# Shaping a nanobody against a phage glutaredoxin

A cysteine from the CxxC motif typical of glutaredoxins marks this binding site. The target is GrxC, a glutaredoxin-related protein from an uncultured Caudovirales phage, and the binder is a nanobody. All structures and binding effects here are predictions, not experimental observations.

Target sequence: MTYTIYGRSGCQPCQQAKALLESKGEEFKYMDVLDLPKEELGDFLSKGFKTVPQIFWEETHIGGLDALKQRINKEI

Starting nanobody: QVQLVESGGGLVQAGGSLRLSCAASGFTLSDKYVHWYRQAPGKEREWVAAILVIYDITHYADSVKGRFTISRDNAKNTVYLQMNSLKPEDTAVYYCNVGEPLPPPGSPEYWGQGTQVTVSS

Predicted starting complex, target first:
Amino acid sequence: MTYTIYGRSGCQPCQQAKALLESKGEEFKYMDVLDLPKEELGDFLSKGFKTVPQIFWEETHIGGLDALKQRINKEI
Amino acid sequence: QVQLVESGGGLVQAGGSLRLSCAASGFTLSDKYVHWYRQAPGKEREWVAAILVIYDITHYADSVKGRFTISRDNAKNTVYLQMNSLKPEDTAVYYCNVGEPLPPPGSPEYWGQGTQVTVSS
Repeated sequence: MTYTIYGRSGCQPCQQAKALLESKGEEFKYMDVLDLPKEELGDFLSKGFKTVPQIFWEETHIGGLDALKQRINKEI
Repeated sequence: QVQLVESGGGLVQAGGSLRLSCAASGFTLSDKYVHWYRQAPGKEREWVAAILVIYDITHYADSVKGRFTISRDNAKNTVYLQMNSLKPEDTAVYYCNVGEPLPPPGSPEYWGQGTQVTVSS
């Protein structure tokens, strides 16, 4: 099972989320929200997400970078 | 100079309509994510509607769905909020906000000065 990071170019917190998961050896997908099909981008925006990154474990929304840090630190 | 100027506010009776405008100068709206927010006295600013201008993708808060319509006119570098079936609860200062779509937290964004909408019963 895997993480999914929704991010975009020019997003330092998105890169930090990638680096954090890489440093822990976690599997993840990275989705650039600006590369999503128009309908999928519309659905993403309709859920009320205002910023990137938005990070999921499987289908569960974890949150952004700070939420990921909290999750990973507790798994130590 | 980057500027956003809201206009079109005013006093209207319940059931009436207003169209707000958000005109940009100093930059182009066509690749931006434009939001309308509103703030009533003593309340927190609340999100109303948004448009991803390049794709004409629109979203609305549940409280305004079916009554408000956000639209664009790229030739005038302007976004509109058509407000129909207005209620006293819609009374607020309406602000336009412009930024990149889904930016990182703390990214630059621009706010207009606001336009007052007052809906009398």

Numbering is sequential along each chain, and residues belong to the nanobody unless labelled as the target's. Each step mutates the incumbent, the best design so far.

## Step 1

Q: Y33 in CDR1 rests on target L45, while L102 in CDR3 touches target V33, F44, L45, F49, K50 and T51. What does Y33→W + L102→V do?

A: The modelled interface deteriorates, and no reliable pose emerges. Valine may be too short for this hydrophobic patch, or tryptophan too bulky.

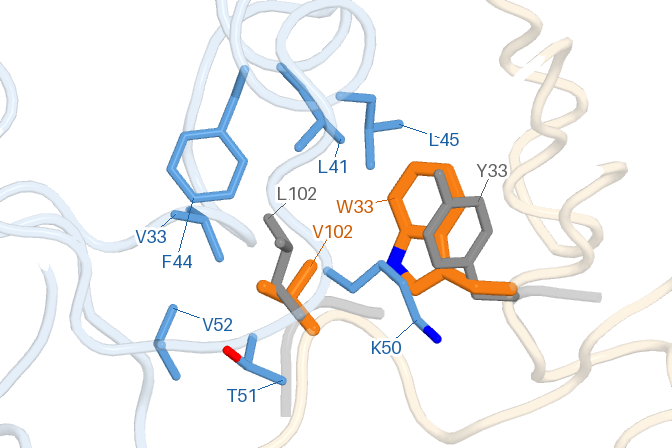
Y33→W + L102→V near target V33, F44 and L45, with old side chains gray, new ones orange and target residues blue. In every panel, a dashed line is a polar contact in that particular model; the discussion ignores those that don't recur across predictions.

## Step 2

Q: H35 in CDR1 grazes target K50. Y55 in CDR2 contacts target K38 and L41, with a backbone hydrogen bond to the former. How does H35→D + Y55→R fare?

A: The modelled interface improves, and both mutations are kept. D35 forms a salt bridge with target K50. R55 still touches target L41 and hydrogen-bonds to the backbone of target L34 and L36. Either polar gain could be responsible.

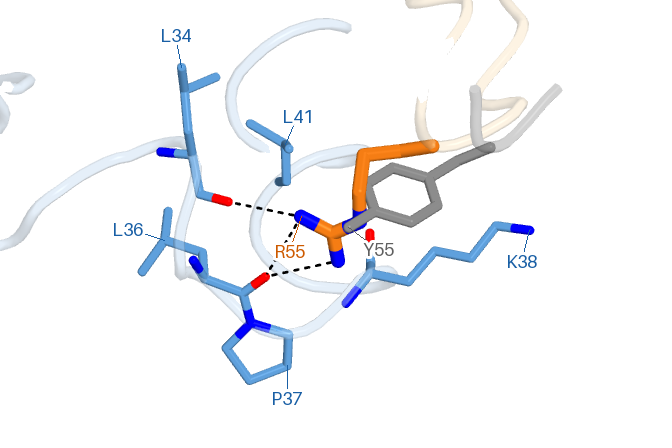
Y55→R beside target L34, L36, K38 and L41.

## Step 3

Q: D35 pairs with target K50, and L52 in CDR2 covers target L41 and L45. P101 in CDR3 touches target L34 and has a backbone hydrogen bond to target R8. What follows D35→H + L52→N + P101→F?

A: The modelled interface deteriorates sharply, leaving no dependable pose. Giving up a charge pair, a nonpolar side chain and a loop-stiffening proline could each contribute.

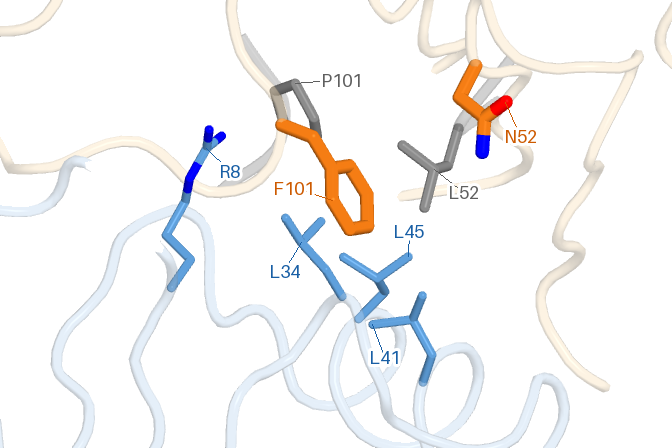
L52→N and P101→F with target R8, L34, L41 and L45.

## Step 4

Q: H59 in CDR2 lies against target L45, and P101 meets target R8 and L34. What about H59→F + P101→E?

A: Again the modelled interface deteriorates sharply, with no trustworthy placement. Both P101 replacements accompany this result, hinting that proline holds CDR3 in shape.

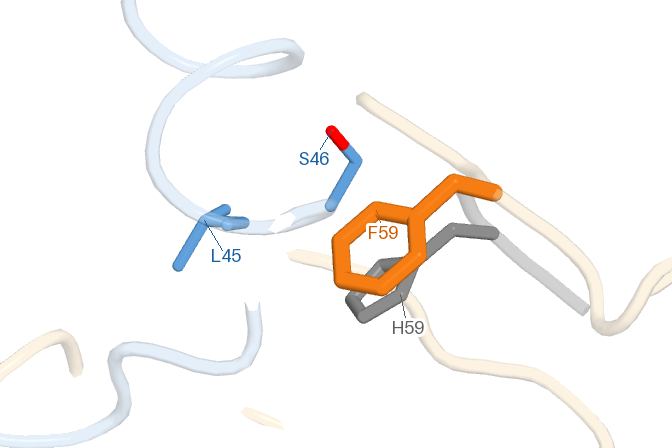
H59→F next to target L45 and S46.

## Step 5

Q: D35 pairs with target K50, H59 touches target L45, and L102 contacts target V33, F44, L45 and K50. Where does D35→W + H59→G + L102→F lead?

A: The modelled interface improves, so all three carry forward. W35 lies across target G48, F49 and K50, while G59 makes little contact. F102 reaches target V33, L34, L41, F44, L45 and V52. Y37 gains a hydrogen bond to target K50. Broader aromatic packing plausibly outweighs the lost salt bridge.

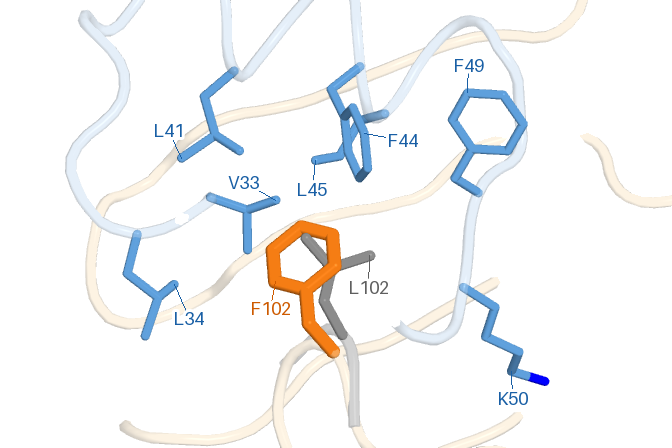
L102→F among target V33, L34, L41, F44 and L45.

## Step 6

Q: Y33 touches target L45 and K50 and hydrogen-bonds to the backbone of target F49. P105 in CDR3 rests on target T51. What comes of Y33→R + P105→Y?

A: The modelled interface deteriorates badly. R33 finds no lasting partner, Y105 only brushes the surface, and N97 loses its hydrogen bond to target K50. Positive charge near that lysine may be unwelcome.

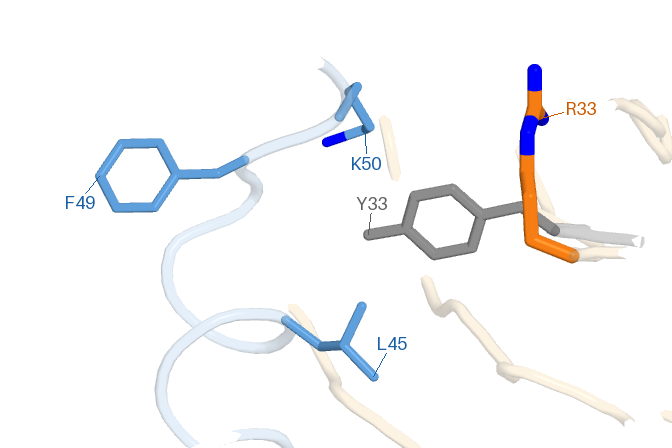
Y33→R near target L45, F49 and K50.

## Step 7

Q: F102 fills the hydrophobic patch, and E109 in CDR3 forms a salt bridge with target K50. How does F102→L + E109→Y compare?

A: The modelled interface deteriorates. L102 reaches only target V33, F44 and K50. Y109 touches that lysine and hydrogen-bonds to its backbone but cannot offset its charge. Both changes probably cost something.

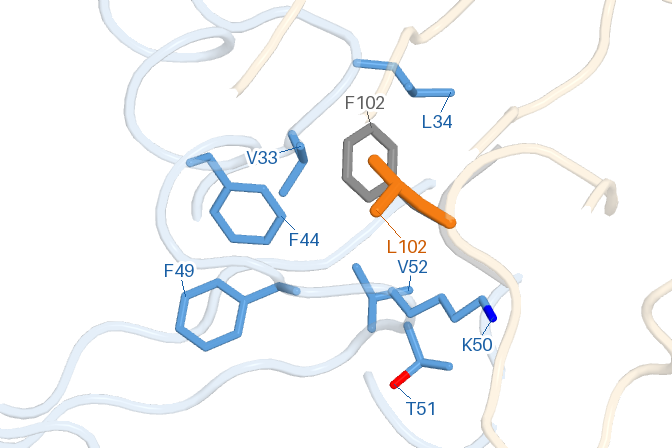
F102→L with target V33, L34, F44 and K50.

## Step 8

Q: I51 in CDR2 skims target L45. P103 in CDR3 touches target T51 and shares a backbone hydrogen bond with target V52. What does I51→P + P103→T bring?

A: The modelled interface deteriorates steeply. T103 keeps the backbone bond, but Y33 and Y37 lose their hydrogen bonds to the target. P51 makes no lasting contact and may distort its strand.

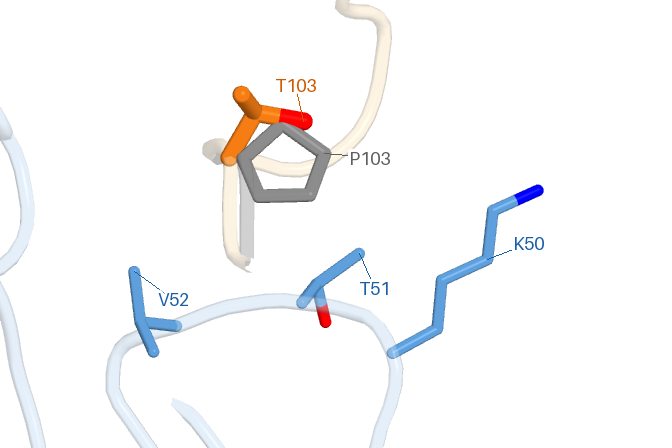
P103→T alongside target K50, T51 and V52.

## Step 9

Q: I51 skims target L45, and F102 sits among nonpolar target side chains. What happens with I51→V + F102→E?

A: No credible pose remains as the modelled interface deteriorates sharply. Burying a carboxylate in a hydrophobic patch is the likelier cause, since valine is a conservative substitution.

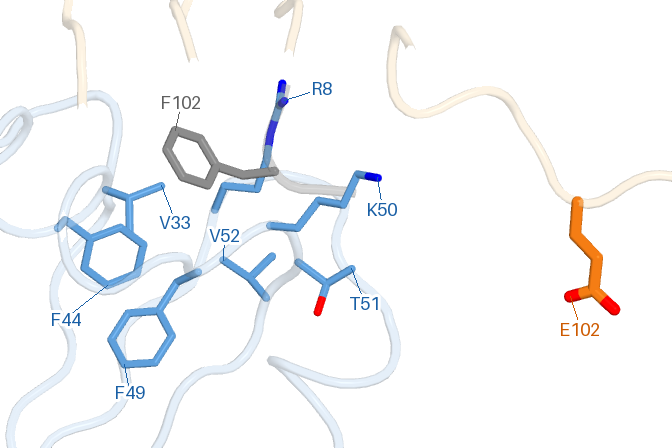
F102→E near target V33 and F44, with the variant overlaid on the earlier design's pose.

## Step 10

Q: In CDR2, L52 grazes target L34, L41 and L45, and T58 grazes target G42, L45 and S46. P104 in CDR3 touches target P13. What of L52→I + T58→V + P104→T?

A: The modelled interface deteriorates. I52 meets target L45, V58 stays marginal, and T104 touches target C11 and P13. F102 loses target L45 and takes over P101's bond to target R8, suggesting an unhelpful loop shift.

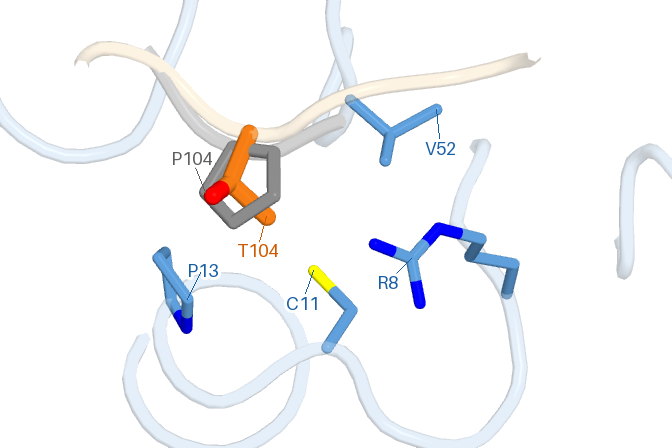
P104→T near target R8, C11 and P13.

## Step 11

Q: Y33 contacts target L45, F49 and K50, while F102 spans the hydrophobic patch. How does Y33→P + F102→I turn out?

A: The modelled interface deteriorates heavily. P33 has no stable contact, I102 misses target L34, L41 and V52, and W35 slips off target G48 and F49. Isoleucine seems to fill the patch poorly, and proline may disturb CDR1.

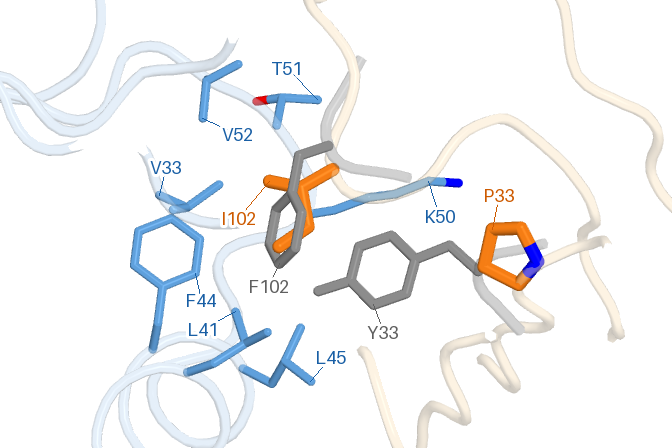
Y33→P + F102→I with target V33, L41, F44 and L45.

## Step 12

Q: W35 covers target G48, F49 and K50, and L52 grazes target L34, L41 and L45. What results from W35→Y + L52→M?

A: The modelled interface deteriorates sharply. M52 stays peripheral, Y35 retains only target K50, and Y37 loses its bond to that lysine. Tyrosine's smaller ring probably cannot cover this loop.

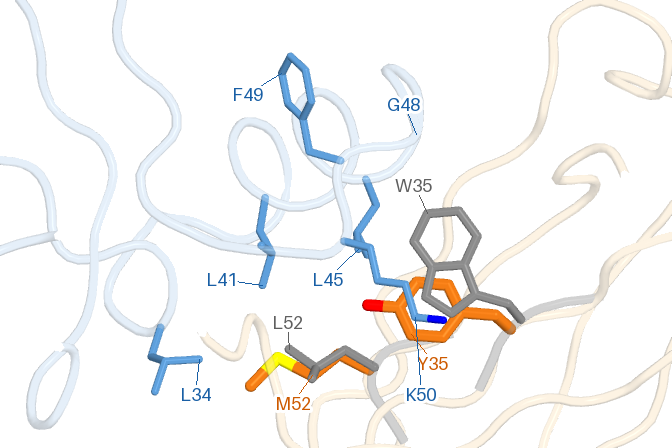
W35→Y + L52→M near target L41, L45, G48, F49 and K50.

## Step 13

Q: L52 lightly contacts three target leucines, and P104 rests on target P13. What is the effect of L52→E + P104→D?

A: The modelled interface deteriorates greatly. D104 gains a salt bridge with target R8, but E52 sits against target L41 and W35 loses target G48. An acid beside leucine, or a looser CDR3, may outweigh the new charge pair.

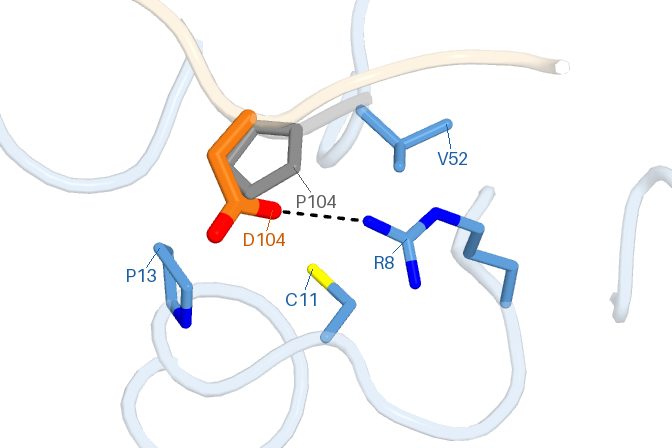
P104→D beside target R8, C11 and P13.

## Step 14

Q: Y33 contacts target L45, F49 and K50, whereas E100 in CDR3 has no regular partner. What does Y33→T + E100→I produce?

A: The modelled interface improves greatly, giving a new incumbent. T33 makes no lasting contact and I100 only grazes target R8, although W35 gains target L45 and P104 gains target C11. These contacts hardly explain so large a gain, and neither mutation is tested alone.

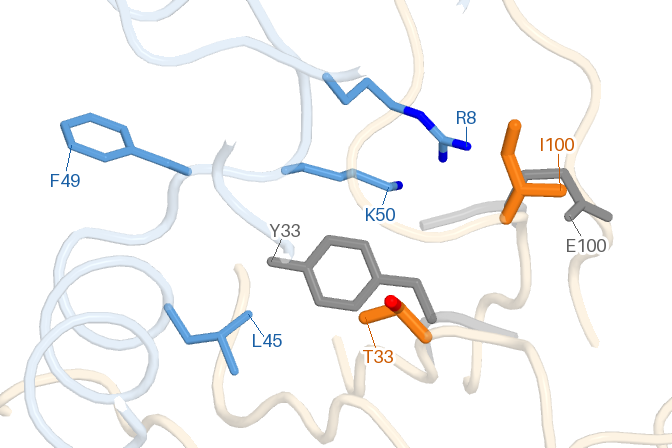
Y33→T + E100→I with target R8, L45, F49 and K50.

## Step 15

Q: W35 covers target L45, G48, F49 and K50, and F102 touches target V33, L34, L41, F44 and L45. How does W35→F + F102→S do?

A: The modelled interface deteriorates severely, with no convincing pose. Shrinking both large side chains presumably removes too much packing.

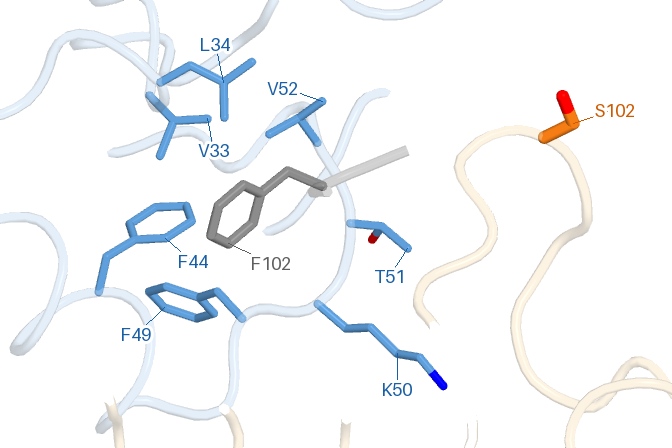
F102→S near target V33, L34 and F44, with the variant superimposed on the earlier design's pose.

## Step 16

Q: P103 shares a backbone hydrogen bond with target V52, and P105 rests on target T51. What follows P103→R + P105→Q?

A: The modelled interface deteriorates. Both new residues form backbone bonds with target V52, but R103 brings positive charge close to target K50, and R55 loses its hydrogen bonds. Repulsion and added flexibility are plausible causes.

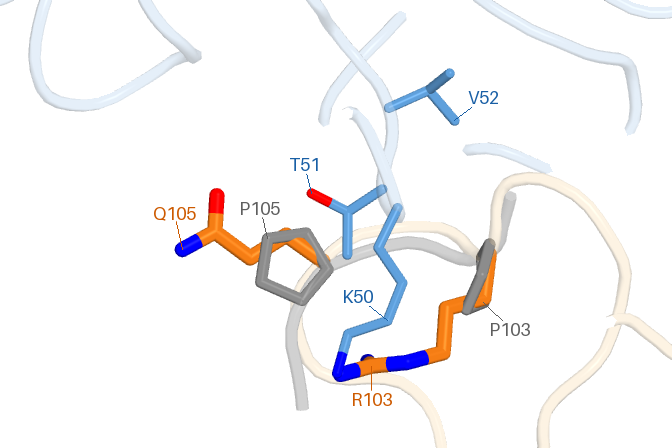
P103→R + P105→Q along target K50, T51 and V52.

## The resulting design

The step 14 design is best overall, with a confidently predicted interface far better than the starting one. It carries Y33→T + H35→W + Y55→R + H59→G + E100→I + L102→F.

Final nanobody: QVQLVESGGGLVQAGGSLRLSCAASGFTLSDKTVWWYRQAPGKEREWVAAILVIRDITGYADSVKGRFTISRDNAKNTVYLQMNSLKPEDTAVYYCNVGIPFPPPGSPEYWGQGTQVTVSS

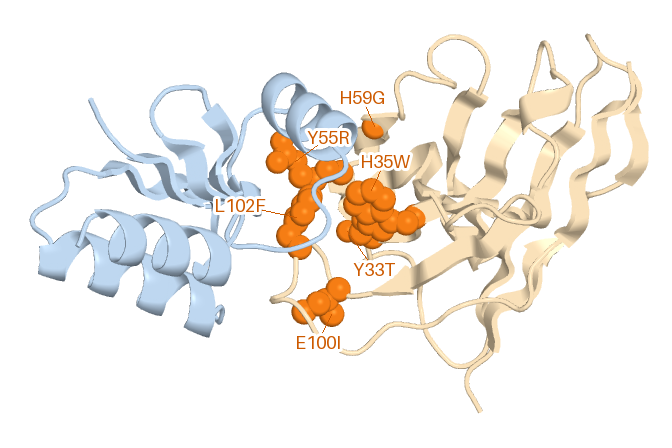
The final complex, with the target pale blue, the nanobody pale orange and side chains that differ from the start as orange spheres.

## What this target wants

The predictions favor two large aromatics: F102 in the patch formed by target V33, L34, L41, F44 and L45, and W35 across target L45, G48, F49 and K50. Around target K50 they favor an acid, E109, and the hydrogen-bonding side chains of Y37 and N97. R55 supplies hydrogen-bond donors to the backbone of target L34 and L36, while nonpolar L52 and I57 cover target L41.

The models also favor keeping the prolines at 101, 103, 104 and 105, which line CDR3 up against target R8, C11, P13, T51 and V52. They disfavor smaller or polar residues at 102, smaller rings at 35, polar residues at 52 and positive charge near target K50. Because every step combines mutations, each preference remains an inference.